# Nanobody changes at the ThiS interface

The target is the sulfur carrier protein ThiS from Vibrio caribbeanicus.

Target sequence: MTLEKHLSSRVSERVDNNTVNILLNGESRQVHQNSSLYTLVKQEKLIDRGVVIAINNQIIPHHQWEQKLMVEGDNISIFQAIAGG

Starting nanobody, numbered sequentially along the chain: QVQLVESGGGLVRTGGSLRLSCAASGSISSVILTKWYRQAPGLQREWIATIIPGEPPWYASSVEGRFTGSRENEETVYLYLNNLEPEDTAVYYCEVVDILTRKSYWGQGTQVTVSS

A model of the two together, with the target as the first chain:
Amino acid sequence: MTLEKHLSSRVSERVDNNTVNILLNGESRQVHQNSSLYTLVKQEKLIDRGVVIAINNQIIPHHQWEQKLMVEGDNISIFQAIAGG
Amino acid sequence: QVQLVESGGGLVRTGGSLRLSCAASGSISSVILTKWYRQAPGLQREWIATIIPGEPPWYASSVEGRFTGSRENEETVYLYLNNLEPEDTAVYYCEVVDILTRKSYWGQGTQVTVSS
């Protein structure tokens, strides 16, 4: 076993430096550094579901989602706007 | 504590119009969503509109083009019901969702009756 294979199996423990921690509807979540709100909406399968997103008690309009990057400590809330609950 | 009061319901003839209001009192954040629902006798409650700060409202297809929602201020939202038909007869409810706390508040409802 070469040193490179040994180091490669340990790299996975250090890769999380590329993530930031956010709150999503009150639960901790890790997202990739420099991820946009659009990426989050896509990952949560919420595209075209009539949702509203707020970061730190401020609603972020749909047209800004692709440009709005998530940062460490963001408090993100996703609300359904078209159905009860 | 927060109290929600719907008002503006009543009896109206087919083709008529009404303006419903949803007024919140008490401690509530400045950023809220207001959703409108209705419940006809014997049916499940139906979502009909959502009023969002900074974005156009969303409407159920059953009311789009006839109903219009608007925000008067941080405490009061209106729903304009136009070209009413007997099938619009229901108790209309508002739900206010506080974005900061994620808490929901409901009013007691206001009756709309559309006669032919």

All structures and outcomes here are computed rather than measured, with each change judged by how a prediction model rates the interface.

## CDR2, CDR1 and CDR3 side chains

Changing binder isoleucine 52 to valine, in CDR2, gives a mutant that is predicted to bind more tightly than the starting design. The isoleucine rests against the target's own Val52, and the valine keeps that contact while adding target Ile59. Since valine is a carbon smaller, the likely explanation is a better fit between these two hydrophobic side chains. This mutant becomes the incumbent, the design on which further changes are made.

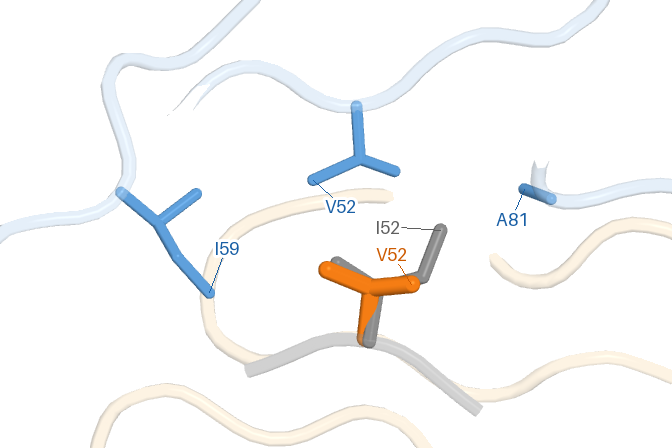
Binder isoleucine 52 (gray) to valine (orange), with target Val52, Ile59 and Ala81 in blue. The close-ups each come from a single predicted structure, whose polar contacts are dashed; the discussion ignores those that don't recur across predictions.

Lysine 35 to valine in CDR1, together with tryptophan 58 to tyrosine in CDR2, scores about level with the incumbent and is not kept. Binder Lys35 hydrogen-bonds to the backbone of target Gln80 and touches Ala81, whereas valine meets target Phe79. The tyrosine retains the tryptophan's contacts with target Val52 and His62 but gives up Gly50, Ala81 and Ile82. The nanobody also shifts: its Thr50 leaves target Ala81, its Tyr37 arrives there, and its Trp47 trades target Ala83 for Arg49 and Gly50. The new contacts may offset the lost ones.

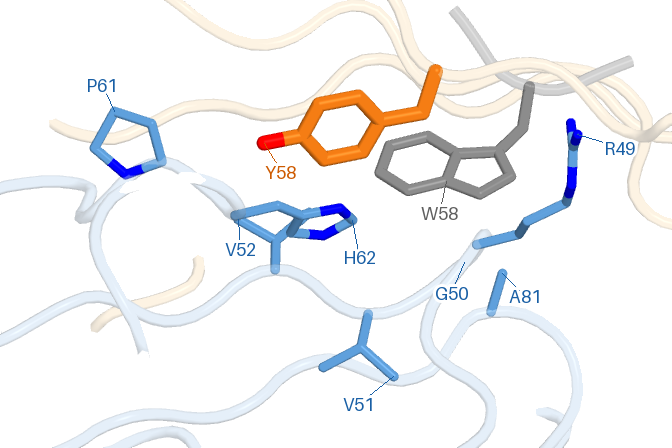
Binder tryptophan 58 to tyrosine, with target Gly50, Val52, His62 and Ala81.

Predicted binding is essentially unchanged by isoleucine 32 to valine. This CDR1 isoleucine only grazes target Ile59, and valine makes no consistent contact, so there seems to be little at stake in trimming it. The incumbent stays.

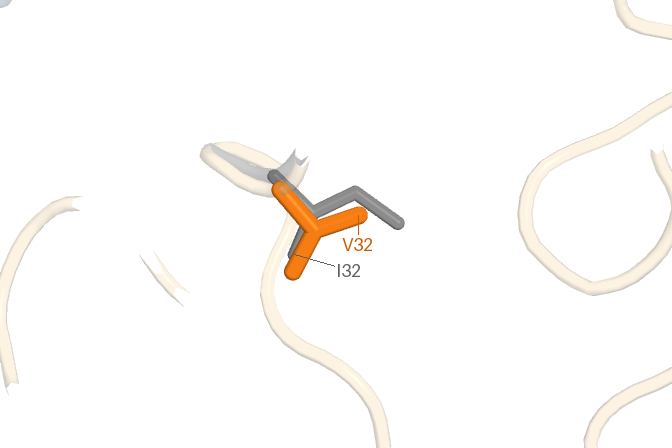
Binder isoleucine 32 to valine, with no target residue near enough to draw.

In CDR3, isoleucine 99 to arginine brings a large predicted loss and is dropped. The isoleucine lies against target Val52 and Ile59, a nonpolar patch that probably accommodates a long, charged side chain poorly. The mutant cannot be placed reliably on the target, so the arginine's contacts are unknown.

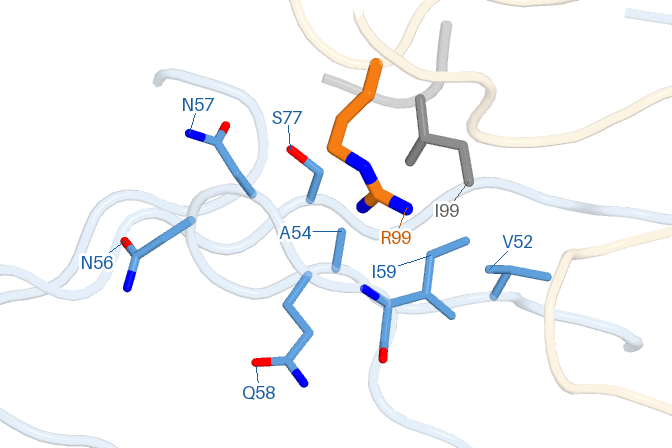
Binder isoleucine 99 to arginine, overlaid on the incumbent's pose near target Val52, Ala54, Asn57 and Ile59.

Leucine 33 to methionine, in CDR1, scores about the same as the incumbent, which is retained. Leucine touches target Phe79, and the flexible methionine reaches target Val52 as well. Meanwhile binder Val31 loses target Asn57, which may cancel any benefit.

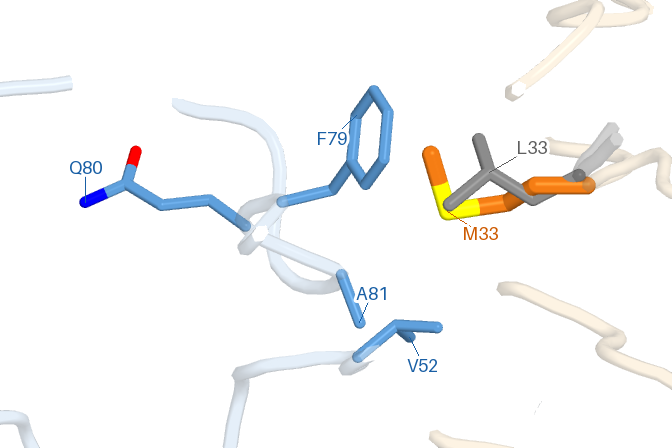
Binder leucine 33 to methionine, beside target Val52 and Phe79.

A CDR2 mutant combining glutamate 55 to isoleucine with tryptophan 58 to leucine is predicted to bind more weakly. The glutamate sits against target Pro61 and His62 and hydrogen-bonds to both the backbone and side chain of that histidine. Isoleucine keeps only the proline contact. Leucine still touches target Ala81 and Ile82 but lacks the tryptophan's reach to Gly50, Val52 and His62. Either change could account for the loss, and neither is kept.

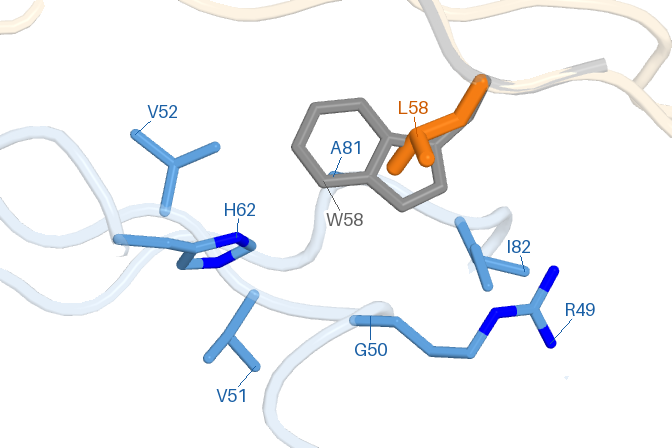
Binder tryptophan 58 to leucine, among target Gly50, Val52, His62, Ala81 and Ile82.

## Around target Phe79, Gln80 and His62

With lysine 35 to threonine alone, predicted binding is much weaker, so the lysine stays. The short threonine loses the hydrogen bond to the target's Gln80 backbone and hardly reaches Ala81. Binder Thr50 and Trp58 also let go of target Ala81, which costs another backbone hydrogen bond. This suggests that lysine's long reach helps hold this stretch of the target against its binder neighbours.

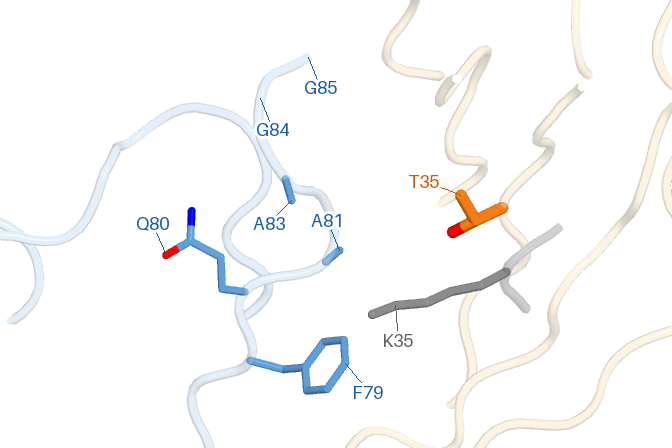
Binder lysine 35 to threonine, near target Phe79, Gln80 and Ala81.

Pairing leucine 33 to phenylalanine in CDR1 with leucine 100 to alanine in CDR3 yields a predicted gain. The aromatic ring spans target Val52 and Phe79, where leucine meets only Phe79, and the alanine preserves the contact with target Asn57. Binder Trp47 gains a hydrogen bond to the target's Ala81 backbone, though binder Lys35 no longer touches that residue. Binder Ile99 replaces Val31 at target Asn57. Methionine at position 33 reaches the same partners without a gain, so the ring's shape may matter, but the alanine could equally contribute. Both changes enter the new incumbent.

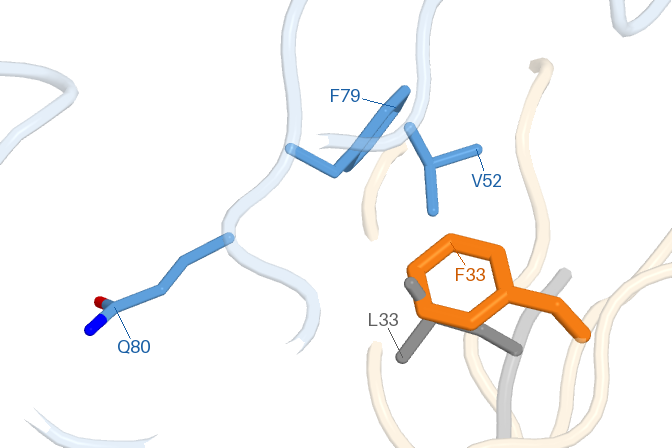
Binder leucine 33 to phenylalanine, with target Val52, Phe79 and Gln80.

Glutamate 55 to phenylalanine scores below this incumbent and is set aside. The ring lies against target Ile59 and Pro61 but cannot replace the carboxylate's hydrogen bonds to target His62, a plausible cause of the loss. Binder Val31 and Pro53 also part from target Ile59, and binder Ala100 from target Asn57, while binder Arg102 picks up a contact with target Ser77.

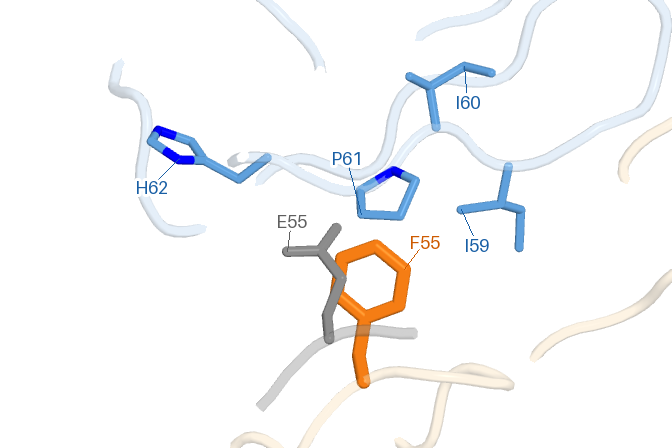
Binder glutamate 55 to phenylalanine, beside target Ile59, Pro61 and His62.

Changing valine 97 to tyrosine in CDR3 produces a predicted loss, leaving the incumbent in place. Both side chains touch target Phe79, so the added bulk finds no new partner. It may instead disturb its neighbours, since binder Phe33 loses target Val52 and binder Trp47 loses its hydrogen bond to target Ala81.

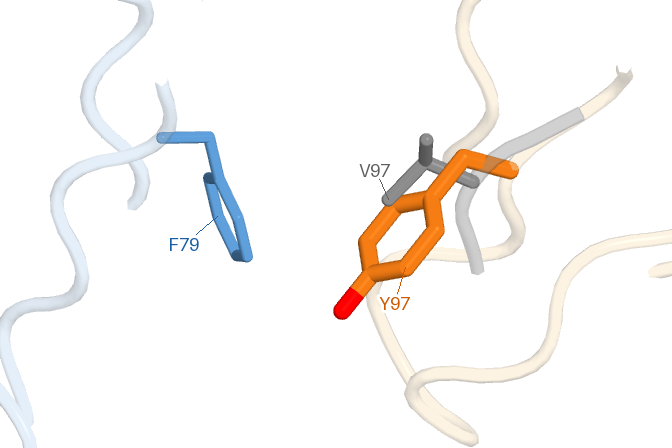
Binder valine 97 to tyrosine, next to target Phe79.

Glutamate 55 to aspartate leaves predicted binding about where it is and is not adopted. The shorter acid keeps the contacts with target Pro61 and His62, including the hydrogen bonds to the histidine. Elsewhere, binder Phe33 gains target Ile59, and at target Ala81 a contact from binder Lys35 replaces the bond from binder Trp47. Set beside the hydrophobic replacements, this suggests that the carboxylate matters more than the exact length.

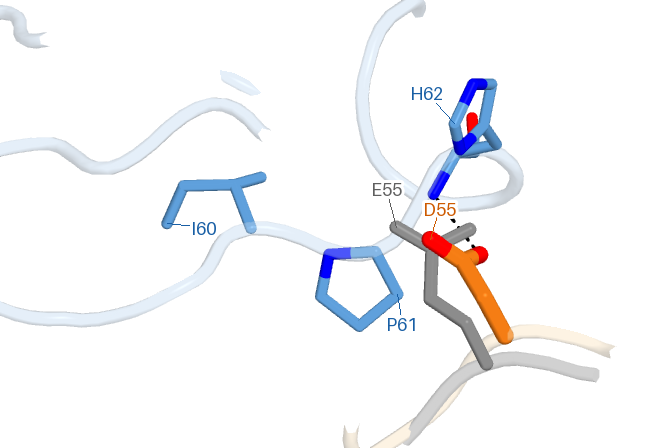
Binder glutamate 55 to aspartate, with target Ile60, Pro61 and His62.

The mutant carrying phenylalanine 33 to leucine and lysine 35 to glycine scores far below the incumbent and is discarded. Leucine still touches target Val52 and Phe79, but glycine has no side chain to bond with the target's Gln80 backbone. The nanobody settles differently, with its Tyr37 bonding to the backbone of target Ile82 and its Val31 leaving target Ile59. Binder Trp47 loses target Ile82 and touches Ala81 without a hydrogen bond. The threonine result makes the missing lysine the likelier cause, although this pair does not separate the changes.

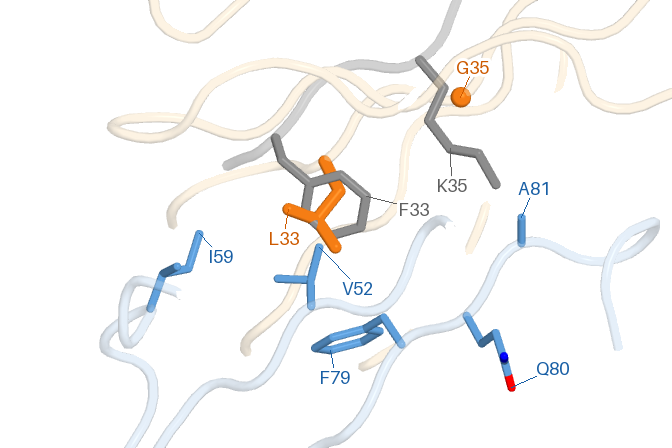
Binder phenylalanine 33 to leucine and lysine 35 to glycine, with target Val52, Phe79, Gln80 and Ala81.

## The target's strands and flanking loops

Phenylalanine 33 to methionine with isoleucine 99 to tryptophan is predicted to bind far more weakly, and neither change is kept. Methionine holds target Phe79 but loses Val52. Tryptophan keeps target Ile59 and Phe79, adds Val52 and Ala54, and gives up Asn57, as does binder Ala100. At target Ala81, binder Trp47 loses its hydrogen bond while binder Lys35 gains a contact. The indole may be too bulky here, but the contacts do not clearly explain so large a loss.

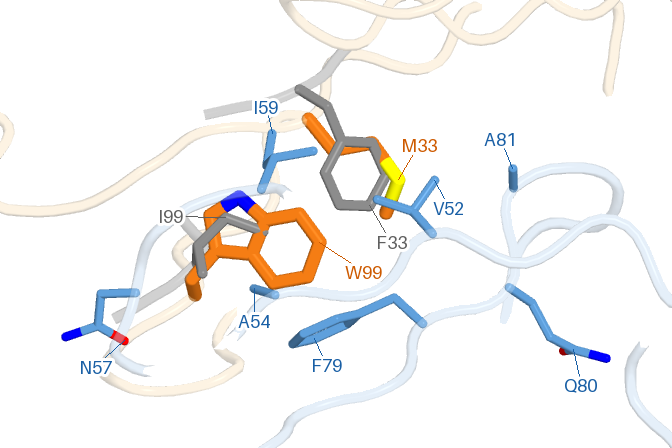
Binder isoleucine 99 to tryptophan and phenylalanine 33 to methionine, with target Val52, Ala54, Asn57, Ile59 and Phe79.

In CDR2, valine 52 to leucine plus glycine 54 to aspartate weakens predicted binding, so the incumbent stands. Leucine touches target Val52 but, like the original isoleucine, misses target Ile59, which binder Phe33 now reaches. The glycine only skims target Pro61 and His63, and the aspartate skims Pro61 alone. A poorer fit at position 52 or the loss of glycine's backbone freedom could be responsible.

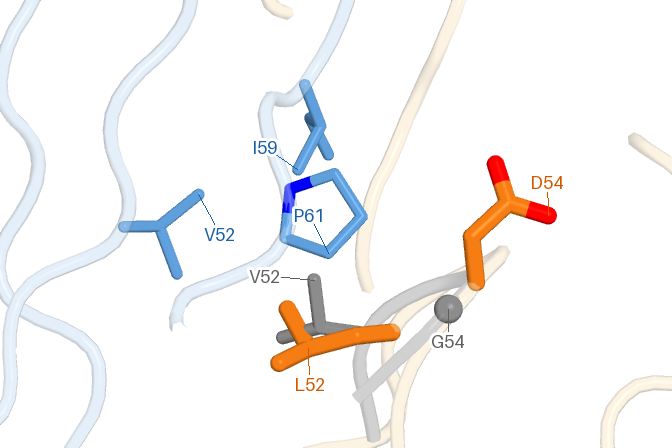
Binder valine 52 to leucine and glycine 54 to aspartate, near target Val52, Ile59 and Pro61.

Alanine 100 to valine makes no appreciable difference to predicted binding, and the alanine stays. Either CDR3 residue touches target Asn57, and the extra methyl groups find no new partner.

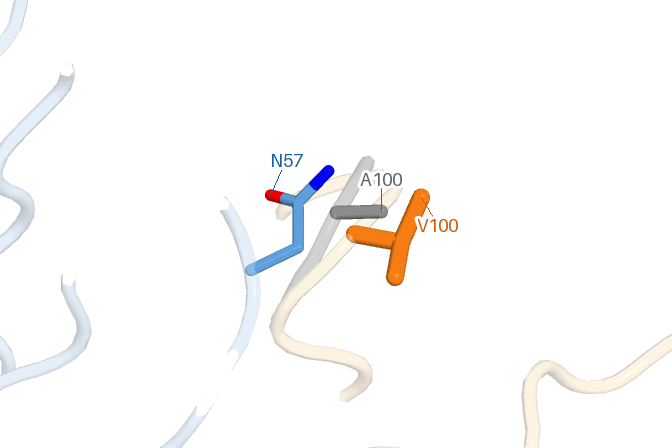
Binder alanine 100 to valine, beside target Asn57.

Changing threonine 50 to tryptophan in CDR2 causes a large predicted loss and is not carried forward. Threonine touches target Ala81 and hydrogen-bonds to its backbone. Tryptophan spreads over target Val51, Val52, Phe79, Gln80 and Ala81 but forfeits that bond. Binder Lys35 gains a bond to target Ala81, yet binder Trp47 exchanges its own for a simple contact, binder Trp58 leaves that alanine, and binder Phe33 leaves target Val52. The large ring appears to win its contacts by disrupting a better arrangement.

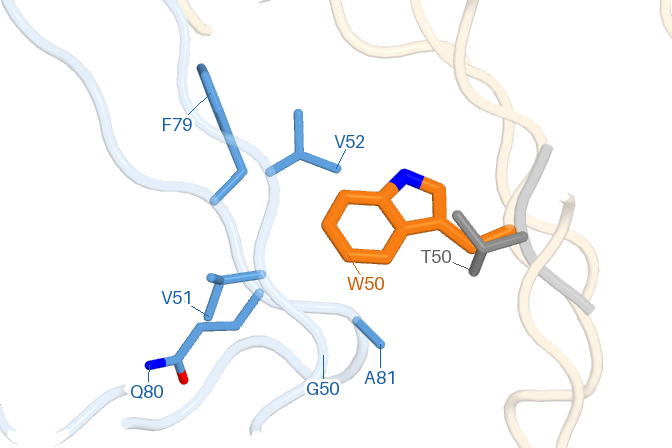
Binder threonine 50 to tryptophan, among target Val51, Val52, Phe79, Gln80 and Ala81.

Lysine 35 to proline, combined with arginine 102 to serine in CDR3, scores far below the incumbent and is rejected. Proline loses the bond to the target's Gln80 backbone and makes no lasting contact. The arginine hydrogen-bonds to target Ser77 and lies against Phe79, whereas serine merely brushes that ring. The nanobody moves, its Trp47 and Thr50 both lose their bonds to target Ala81, and its Trp47 slides from target Ile82 to Gly50 and Ala81. Losing the lysine may be enough to explain this, so the arginine's share is unclear.

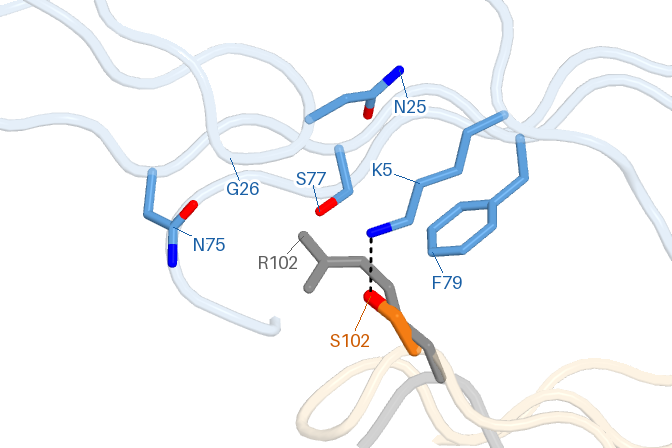
Binder arginine 102 to serine, with target Asn75, Ser77 and Phe79.

## The whole interface

The best design overall carries isoleucine 52 to valine, leucine 33 to phenylalanine and leucine 100 to alanine. It is predicted to bind far more tightly than the starting nanobody, with moderate confidence in the modelled interface.

Its sequence: QVQLVESGGGLVRTGGSLRLSCAASGSISSVIFTKWYRQAPGLQREWIATIVPGEPPWYASSVEGRFTGSRENEETVYLYLNNLEPEDTAVYYCEVVDIATRKSYWGQGTQVTVSS

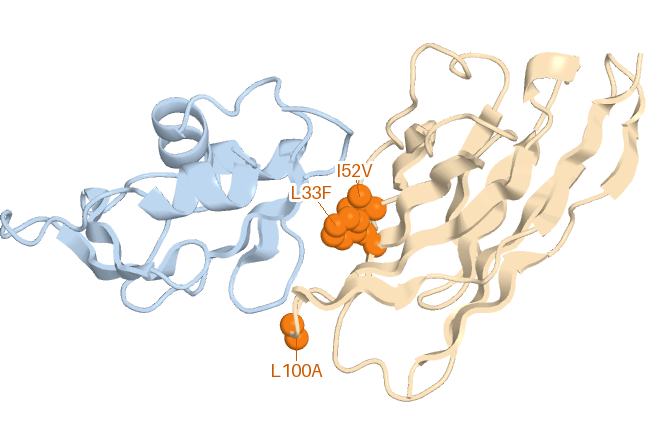
The whole complex, with the target in pale blue, the binder in pale orange and the changed side chains as orange spheres.

The predictions favor well-fitted hydrophobic side chains over target Val52, Ile59 and Phe79. On the binder, that means valine at 52 and 97, isoleucine at 99, and phenylalanine at 33, whose gain is seen only alongside alanine at 100. Valine serves about equally well at 100.

Around that patch, they favor specific hydrogen bonds, many to the target's backbone. Binder Lys35, Thr50 and framework Trp47 hold target Gln80 and Ala81, and glutamate or aspartate at binder position 55 engages target His62. Binder Trp58 covers target Gly50, Val52, Ala81 and Ile82, and binder Arg102 meets target Ser77 and Phe79, although neither is tested alone.

The predictions disfavor arginine at binder position 99, hydrophobic replacements at 55, and large aromatics at 50, 97 and possibly 99, even when these touch more of the target. They also argue against replacing binder Lys35, which gives a large predicted loss in every case except the repositioned mutant with valine at 35 and tyrosine at 58.